Interviewer: What is the target, and where on it is the site?

Designer: It is a DUF6301 family protein from Nocardia, possibly a single domain of it. The site spans a helical face, a neighbouring strand and nearby loops.

Interviewer: The target sequence is: MENQLRLSADYDGAVRIATLAAGFDWTWYIDKDLQRFCDAAGWTITGSTKRHDALRTDLRIQSRSAKVGFVKRMFDDIYLPVTDPGDESLPWEQRQTALINTFAAVGDRLIDALGPPTRHEPGEDKAEDEALLWDRHRVWIRLEFGWREICLRLASAQWQAIADAEEKYNAGHW

The binder is a nanobody, starting as: QVQLQESGGGLVQPGGSLRLSCAASGTFRLLLYMGWYRQAPGKERELVASISLSGRTKYAESVEGRFTISRDNVKNTLYLQMNSLKPEDTAMYYCRDDWYGSWGQGTQVTVSS

The predicted pose of the binder on its target:
């Protein structure tokens, strides 16, 4: 079996976090969820106590960080890379190939662990708009393309509803 | 819905080789689960080979060692390299996107002297 061009990724870490999130009792109240999730994941809150906007993860990658997202001061998602960023010195085609191959490889591992995705966003304009989604108890687990890496997003129903509404609006303008 | 189009079929002598291709059109997207199936006259359609997102493969016992499935996720193309062809490989070959349930139109492979 030949190696494919890929990013450096923490496959076991991605699977562990997605599995943890799938079984976690989400309320999406930051005071009830964030520390409890971080304790279960072995993560640390690194943002200011007043903002709670950054986490240090346990993933075996260079950027061990996650971002906490808010809409109108309501906690609505956690977003983190599960790979190192791609090598910017490579030609565009090779950078895209590495992203696509790594997305597929992480995706296979998540499918092995979580079963088939509940939903597939096919990225109609660009491959990097693509996502695999698992609808679990009070959380959407999303495998996404980041800027130069592959990322997980753990999202509330509100986050997903807003994303769905924005997609419908943009499609209706063409 | 993804539109799938097979090509590469034809008439070949026993022991020969063919390479089938399946091109997906309509979007810039990954083909999640892909497989090659075949159907001989009077028989049920059967799985020949399947391939996962990252290239993990599975083969029917009757073709293992002779056929190789592969994919190019950048081009959204699925391939089946068929070597050491036998008369019993004669069938219509179809590619399928198992996630969406989409089938191609099929390409005929005929192995005879």
């Amino acid at each position: 079996m030949e190696n494919q061009l890929r990013l450096s990724a923490d496959y076991d870490g991605a699977v562990r976090i997605a599995t943890l999130a799938a079984g976690f009792d989400w309320t999406w109240y930051i005071d009830k969820d964030l520390q409890r999730f971080c304790d279960a994941a072995g993560w640390t809150i690194t943002g200011s106590t007043k903002r709670h906007d950054a986490l240090r993860t346990d993933l075996r990658i260079q950027s061990r960080s996650a971002k906490v997202g808010f809409v109108k001061r309501m906690f609505d998602d956690i977003y983190l890379p599960v790979t190192d960023p791609g090598d910017e010195s490579l030609p565009w085609e090779q950078r895209q190939t590495a992203l696509i191959n790594t997305f597929a490889a992480v995706g296979d591992r998540l499918i092995d662990a979580l079963g088939p995705p509940t939903r597939h966003e096919p990225g109609e304009d660009k491959a990097e708009d693509e996502a695999l989604l698992w609808d679990r108890h009070r959380v959407w687990i999303r495998l996404e393309f980041g800027w130069r890496e592959i990322c997980l997003r753990l999202a509330s129903a509100q986050w997903q509803a807003i994303a769905d509404a924005e997609e419908k609006y943009n499609a209706g303008h063409w | 819905q993804v539109q799938l189009q097979e090509s590469g079929g034809g008439l070949v002598q026993p022991g020969g080789s063919l390479r089938l291709s399946c091109a997906a059109s309509g979007t810039f997207r990954l083909l999640l689960y892909m497989g090659w199936y075949r159907q001989a006259p009077g028989k049920e359609r059967e799985l020949v080979a399947s391939i996962s997102l990252s290239g993990r493969t599975k083969y029917a016992e009757s073709v293992e060692g002779r056929f190789t499935i592969s994919r190019d996720n950048v081009k959204n193309t699925l391939y089946l390299q068929m070597n050491s062809l036998k008369p019993e490989d004669t069938a219509m070959y179809y590619c399928r996107d198992d996630w969406y349930g989409s089938w191609g139109q099929g390409t005929q492979v005929t192995v005879s002297s």

How should I read the results?

Designer: The structures and binding effects are all computed, not measured, and may be mistaken. Numbering runs sequentially along each chain, with no antibody scheme. Each design mutates the template, meaning the best design so far. The starting nanobody has no reliable placement on the target.

Interviewer: What's R29P, in the binder's CDR1 loop, likely to do to binding?

Designer: Likely diminish it, so the template stays. Proline removes a positive charge and restricts the backbone, but neither version docks reliably, so contacts offer no explanation.

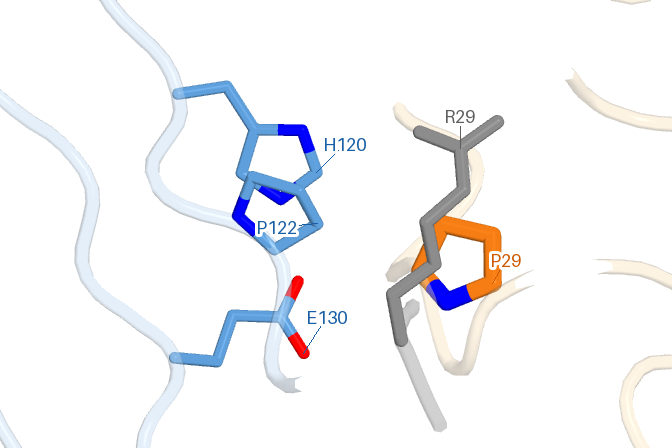
R29P with target H120, P122 and E130; in close-ups the old side chain is gray, the new one orange and target residues blue. Each close-up shows one of several predicted models, with close polar atoms joined by dashes; some don't hold up in repeat predictions, and the text doesn't count them.

Interviewer: Is S54N, in CDR2, an improvement or a regression over the template?

Designer: A predicted regression, and serine stays. A larger amide replaces a small hydroxyl, but with both placements uncertain, the cause is unclear.

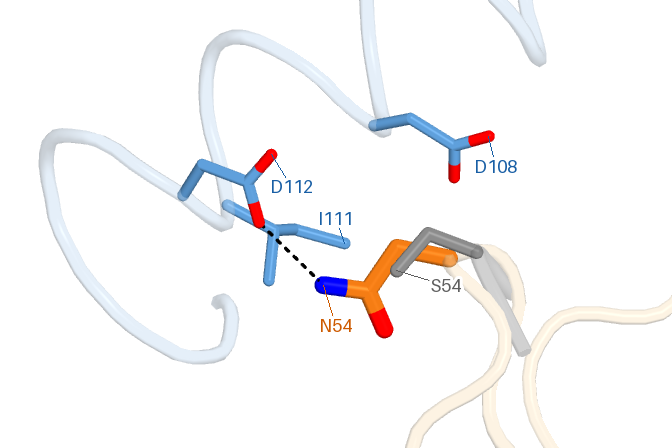
S54N with target D108, I111 and D112, the old binder laid onto the new pose.

Interviewer: Is binding worse or better with Y100R, in CDR3?

Designer: Better, as modelled, and this becomes the template. The binder now has a discernible position, with its R100 just brushing target H120. So faint a contact hardly explains the gain by itself.

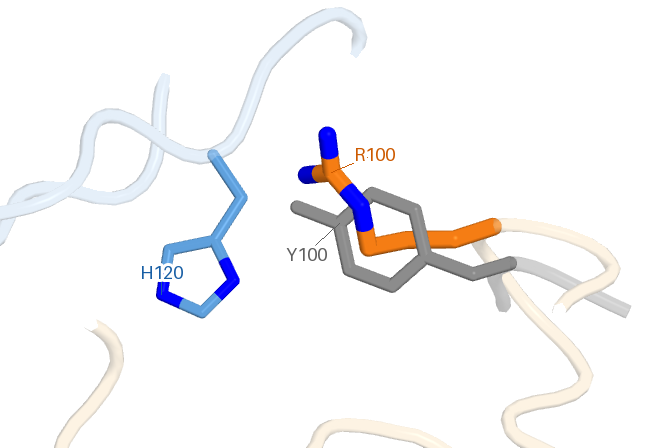
Y100R with target H120.

Interviewer: Does binding rise after R100M?

Designer: No, it is predicted to fall, so arginine stays. The light touch on target H120 gives way to an uncertain placement. Methionine is also long and flexible, which suggests that arginine's charged, hydrogen-bonding tip matters.

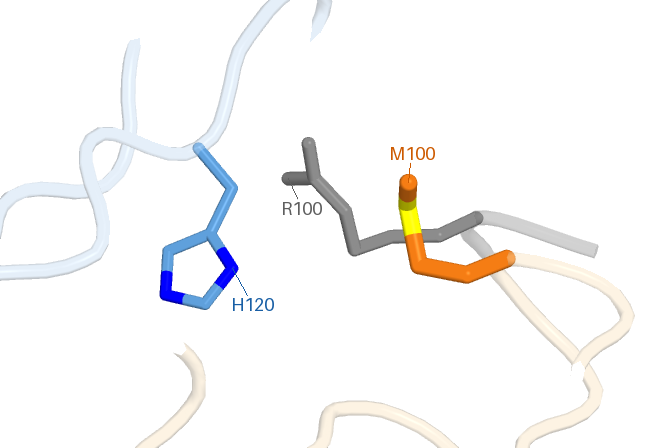
R100M with target H120.

Interviewer: Does W99Y, next door in CDR3, give the target a stronger partner than the template?

Designer: Yes, a far stronger one by prediction, and it is carried forward. Both rings hydrogen-bond to the backbone of target P117 and rest against P117 and H120. Tyrosine gives up contact with target R119, but packing appears elsewhere: binder F28 on target E121, binder L30 on target A104, and binder R100 on target H120. The smaller ring may let the surrounding loops settle closer.

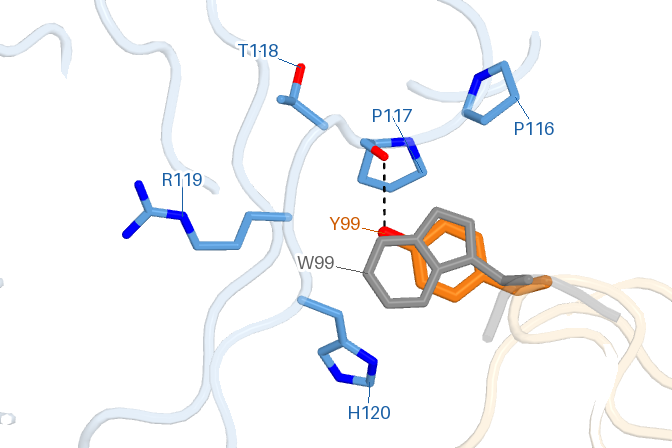
W99Y with target P116 through H120.

Interviewer: With Y99L, is binding tightened or loosened?

Designer: Greatly loosened, by the look of the model, so tyrosine stays. The binder no longer docks convincingly. Leucine lacks both the flat ring that lies against target P117 and H120 and a side-chain hydrogen-bond donor. Tryptophan and tyrosine have both, so either feature could matter.

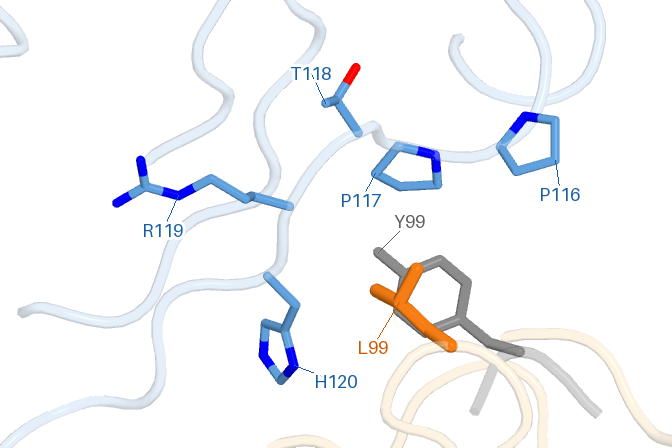
Y99L with target P116 through H120.

Interviewer: What's R100Q likely to do to binding?

Designer: Likely diminish it sharply, and it is dropped. In this template, binder R100 packs against target H120 and hydrogen-bonds to it, while the glutamine version has no dependable placement. Glutamine can form hydrogen bonds too, so arginine's charge or its long reach and flat tip may be what counts.

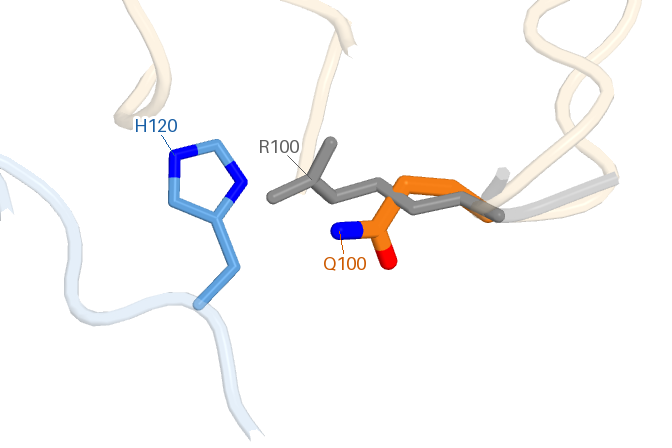
R100Q with target H120.

Interviewer: Back in CDR1, is R29W an improvement or a regression?

Designer: A predicted regression, so the template stands. Binder R29 hydrogen-bonds to target Q96 and the A127 backbone, and lies against I100, A127 and F145. Tryptophan instead rests on target D125, K126 and A127, keeping only the hydrogen bond from its own backbone to E130. Binder Y99 gains target P116, but binder L30 and L53 lose target A104 and I111, respectively. A bulky neutral ring may suit this acidic stretch poorly.

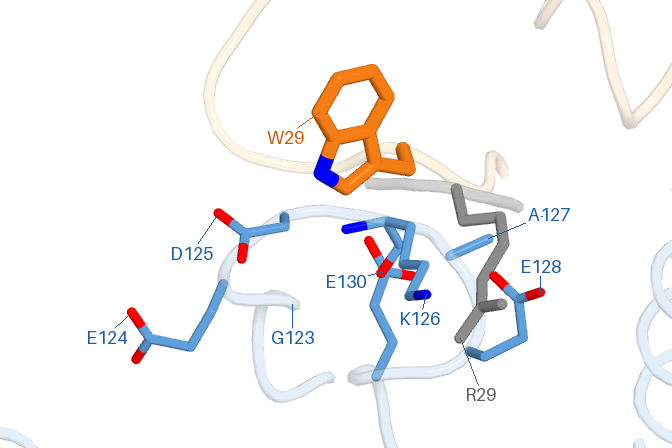
R29W with target G123 through E128 and E130.

Interviewer: Is binding worse or better with R29I?

Designer: Much worse in the prediction, and it is not kept. Isoleucine touches target K126 and A127 and retains the backbone bond to E130, but loses arginine's other contacts. The changes elsewhere match those with tryptophan, and binder F28 also leaves target E121. A short, branched hydrocarbon seems to offer this polar loop little.

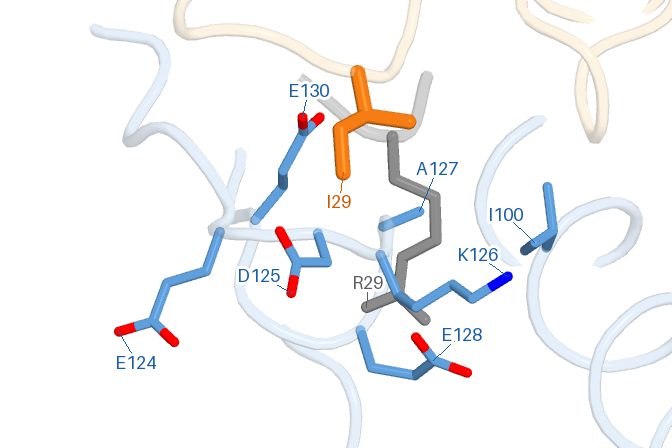
R29I with target I100, E124 through E128 and E130.

Interviewer: Does binding rise after R56F, in CDR2?

Designer: No, computed binding falls steeply, so arginine stays. Binder R56 packs against target D108 and forms salt bridges with D108 and D112, a helical turn apart. Phenylalanine only grazes D108. Binder Y99 gains a hydrogen bond to the target H120 backbone, but binder F28 loses target H120 and E121, and binder L32 loses target P117. Leaving the aspartates without their positive partner is the likely cost.

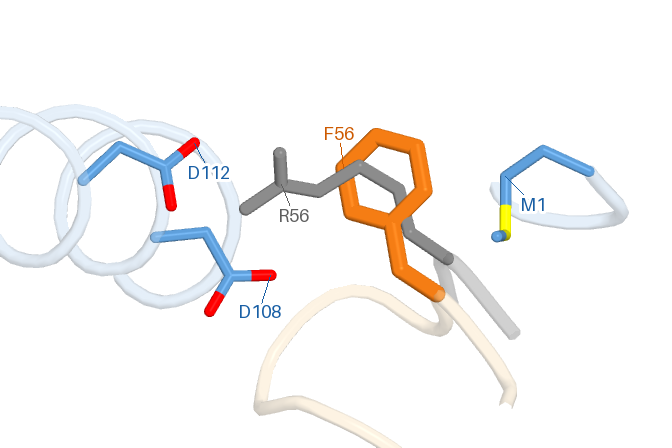
R56F with target M1, D108 and D112.

Interviewer: Does S52N, also in CDR2, give the target a stronger partner?

Designer: No, a far weaker one is expected, and serine stays. Either residue hydrogen-bonds to target D108, but with asparagine, binder L53 and S54 lose their backbone bonds to D108, and S54 leaves target A105. The larger side chain probably keeps the loop from closing around the aspartate.

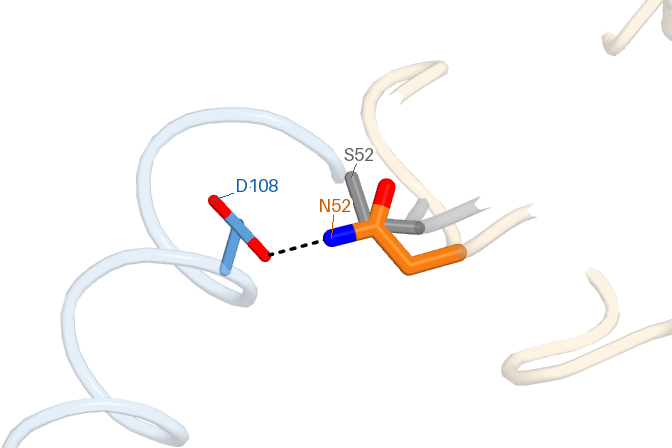
S52N with target D108.

Interviewer: With Y33D, in CDR1, is binding tightened or loosened?

Designer: Loosened considerably in the model, so the mutation is dropped. Tyrosine only skims target I111 and P116, but aspartate puts a negative charge near target D108, where repulsion is plausible. Binder R29 also loses target Q96 and F145, and binder L30 loses target A104. Even a lightly engaged position can be sensitive to what replaces it.

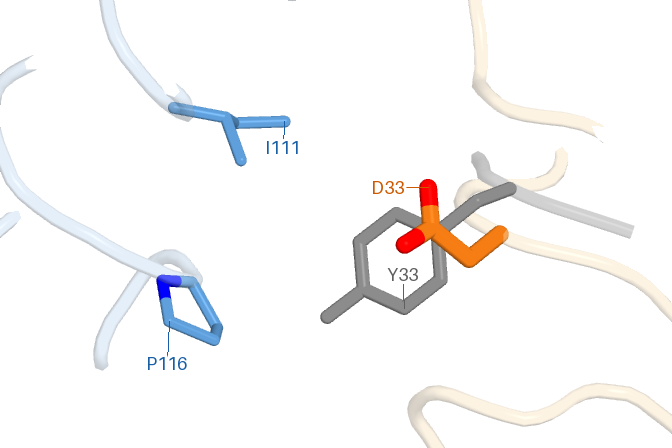
Y33D with target I111 and P116.

Interviewer: What's R29K likely to do to binding?

Designer: Likely enhance it, and this is the new template. Lysine gives up arginine's contacts with target Q96, I100 and F145 and its bond to the A127 backbone. It lies along target D125, K126 and A127, keeping its own backbone bond to E130. Binder S54 gains target A104, while binder F28, L30 and L53 lose target E121, A104 and I111, respectively.

Tryptophan touches the same residues yet fares worse, so positive charge near this acidic loop may help. Arginine is positive too, however, and the contacts don't explain lysine's advantage over it.

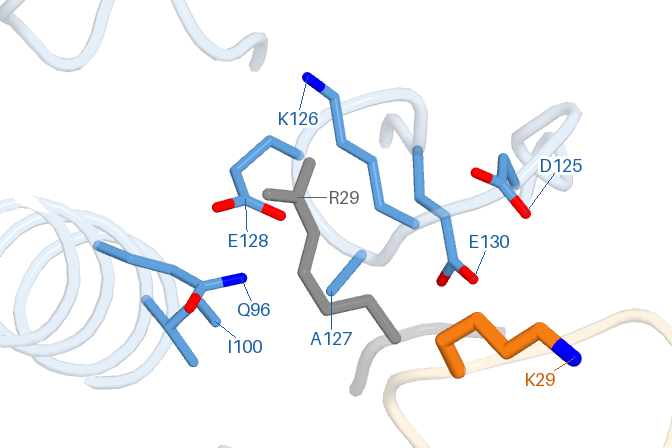
R29K with target Q96, I100, D125 through E128 and E130.

Interviewer: Is L53Q, in CDR2, an improvement or a regression?

Designer: A large predicted regression, so leucine stays. Binder L53 sits against target A104 while its backbone hydrogen-bonds to D108. With glutamine, no trustworthy arrangement emerges. A polar amide is presumably a poor cover for alanine's methyl group.

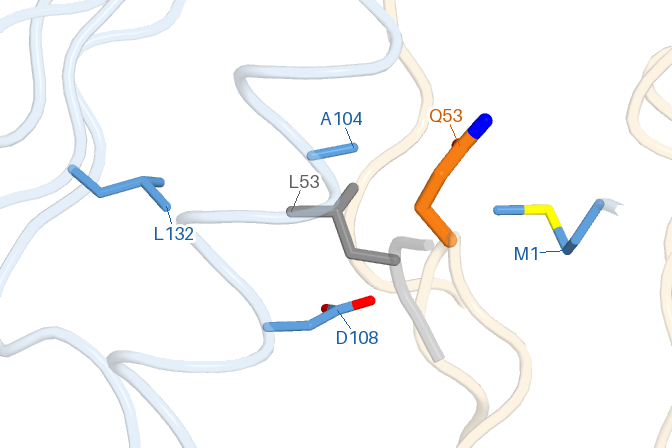
L53Q with target M1, A104, D108 and L132.

Interviewer: Is binding worse or better with S52A?

Designer: Far worse, as computed, and the template is unchanged. Alanine removes the hydroxyl that bonds to target D108, and the binder's position becomes uncertain. Together with S52N, this suggests the position needs both small size and a hydrogen-bonding group.

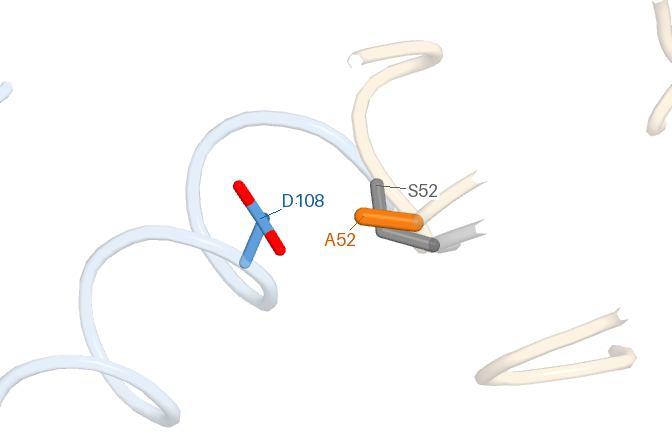
S52A with target D108.

Interviewer: Does binding rise after T57A, in CDR2?

Designer: Yes, it is predicted to rise, and the mutation is kept. Neither threonine nor alanine contacts the target consistently, but binder Y33 now packs against target I111. Trimming the side chain may let the loops adjust, though the contacts don't show how.

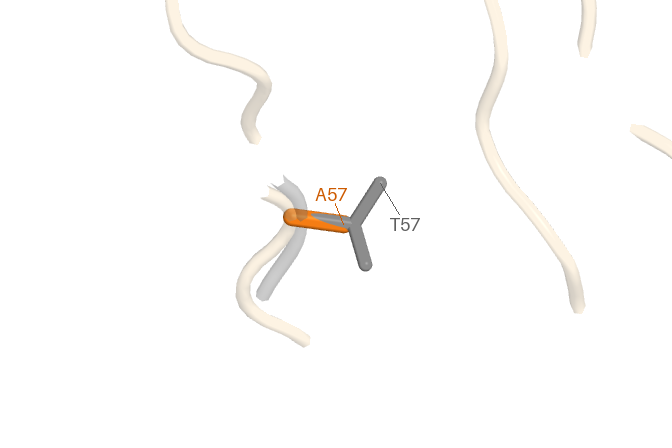
T57A, with no target residue close enough to be drawn.

Interviewer: Which design is best overall?

Designer: R29K+T57A+W99Y+Y100R, which has a confidently modelled interface and is predicted to bind far better than the start. Its sequence is: QVQLQESGGGLVQPGGSLRLSCAASGTFKLLLYMGWYRQAPGKERELVASISLSGRAKYAESVEGRFTISRDNVKNTLYLQMNSLKPEDTAMYYCRDDYRGSWGQGTQVTVSS

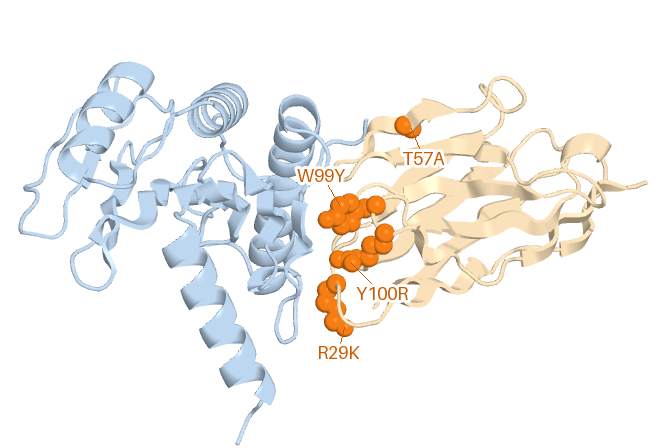
The whole final complex, with the target pale blue, the binder pale orange and the side chains of R29K+T57A+W99Y+Y100R as orange spheres.

Interviewer: So what does this target want from a binder?

Designer: On the helix, the predictions favor a CDR2 that surrounds target D108. Binder S52 and S54 supply small hydroxyls, the backbones of L53 and S54 add hydrogen bonds, and R56 pairs with both D108 and D112. Nonpolar packing lies alongside, with binder L53 on target A104, binder L30 on target F103 and binder Y33 on target I111.

Around target P117 and H120, they favor a hydrogen-bonding aromatic at binder position 99, tyrosine over tryptophan, with binder F28 and L32 packing nearby. Arginine is the preferred residue among those tried at binder position 100, although it is not among the final design's steady contacts. Beside the target's acidic loop, binder position 29 does best with a positive side chain, especially lysine. Just off the interface, alanine is preferred to threonine at binder position 57.

In the binder, the predictions argue against negative charge near target D108, hydrophobic replacements at 29 or 56, and neutral residues at 100. They also disfavor a polar amide at 53, an aliphatic side chain at 99, enlarging either serine to asparagine, and removing the hydroxyl of S52.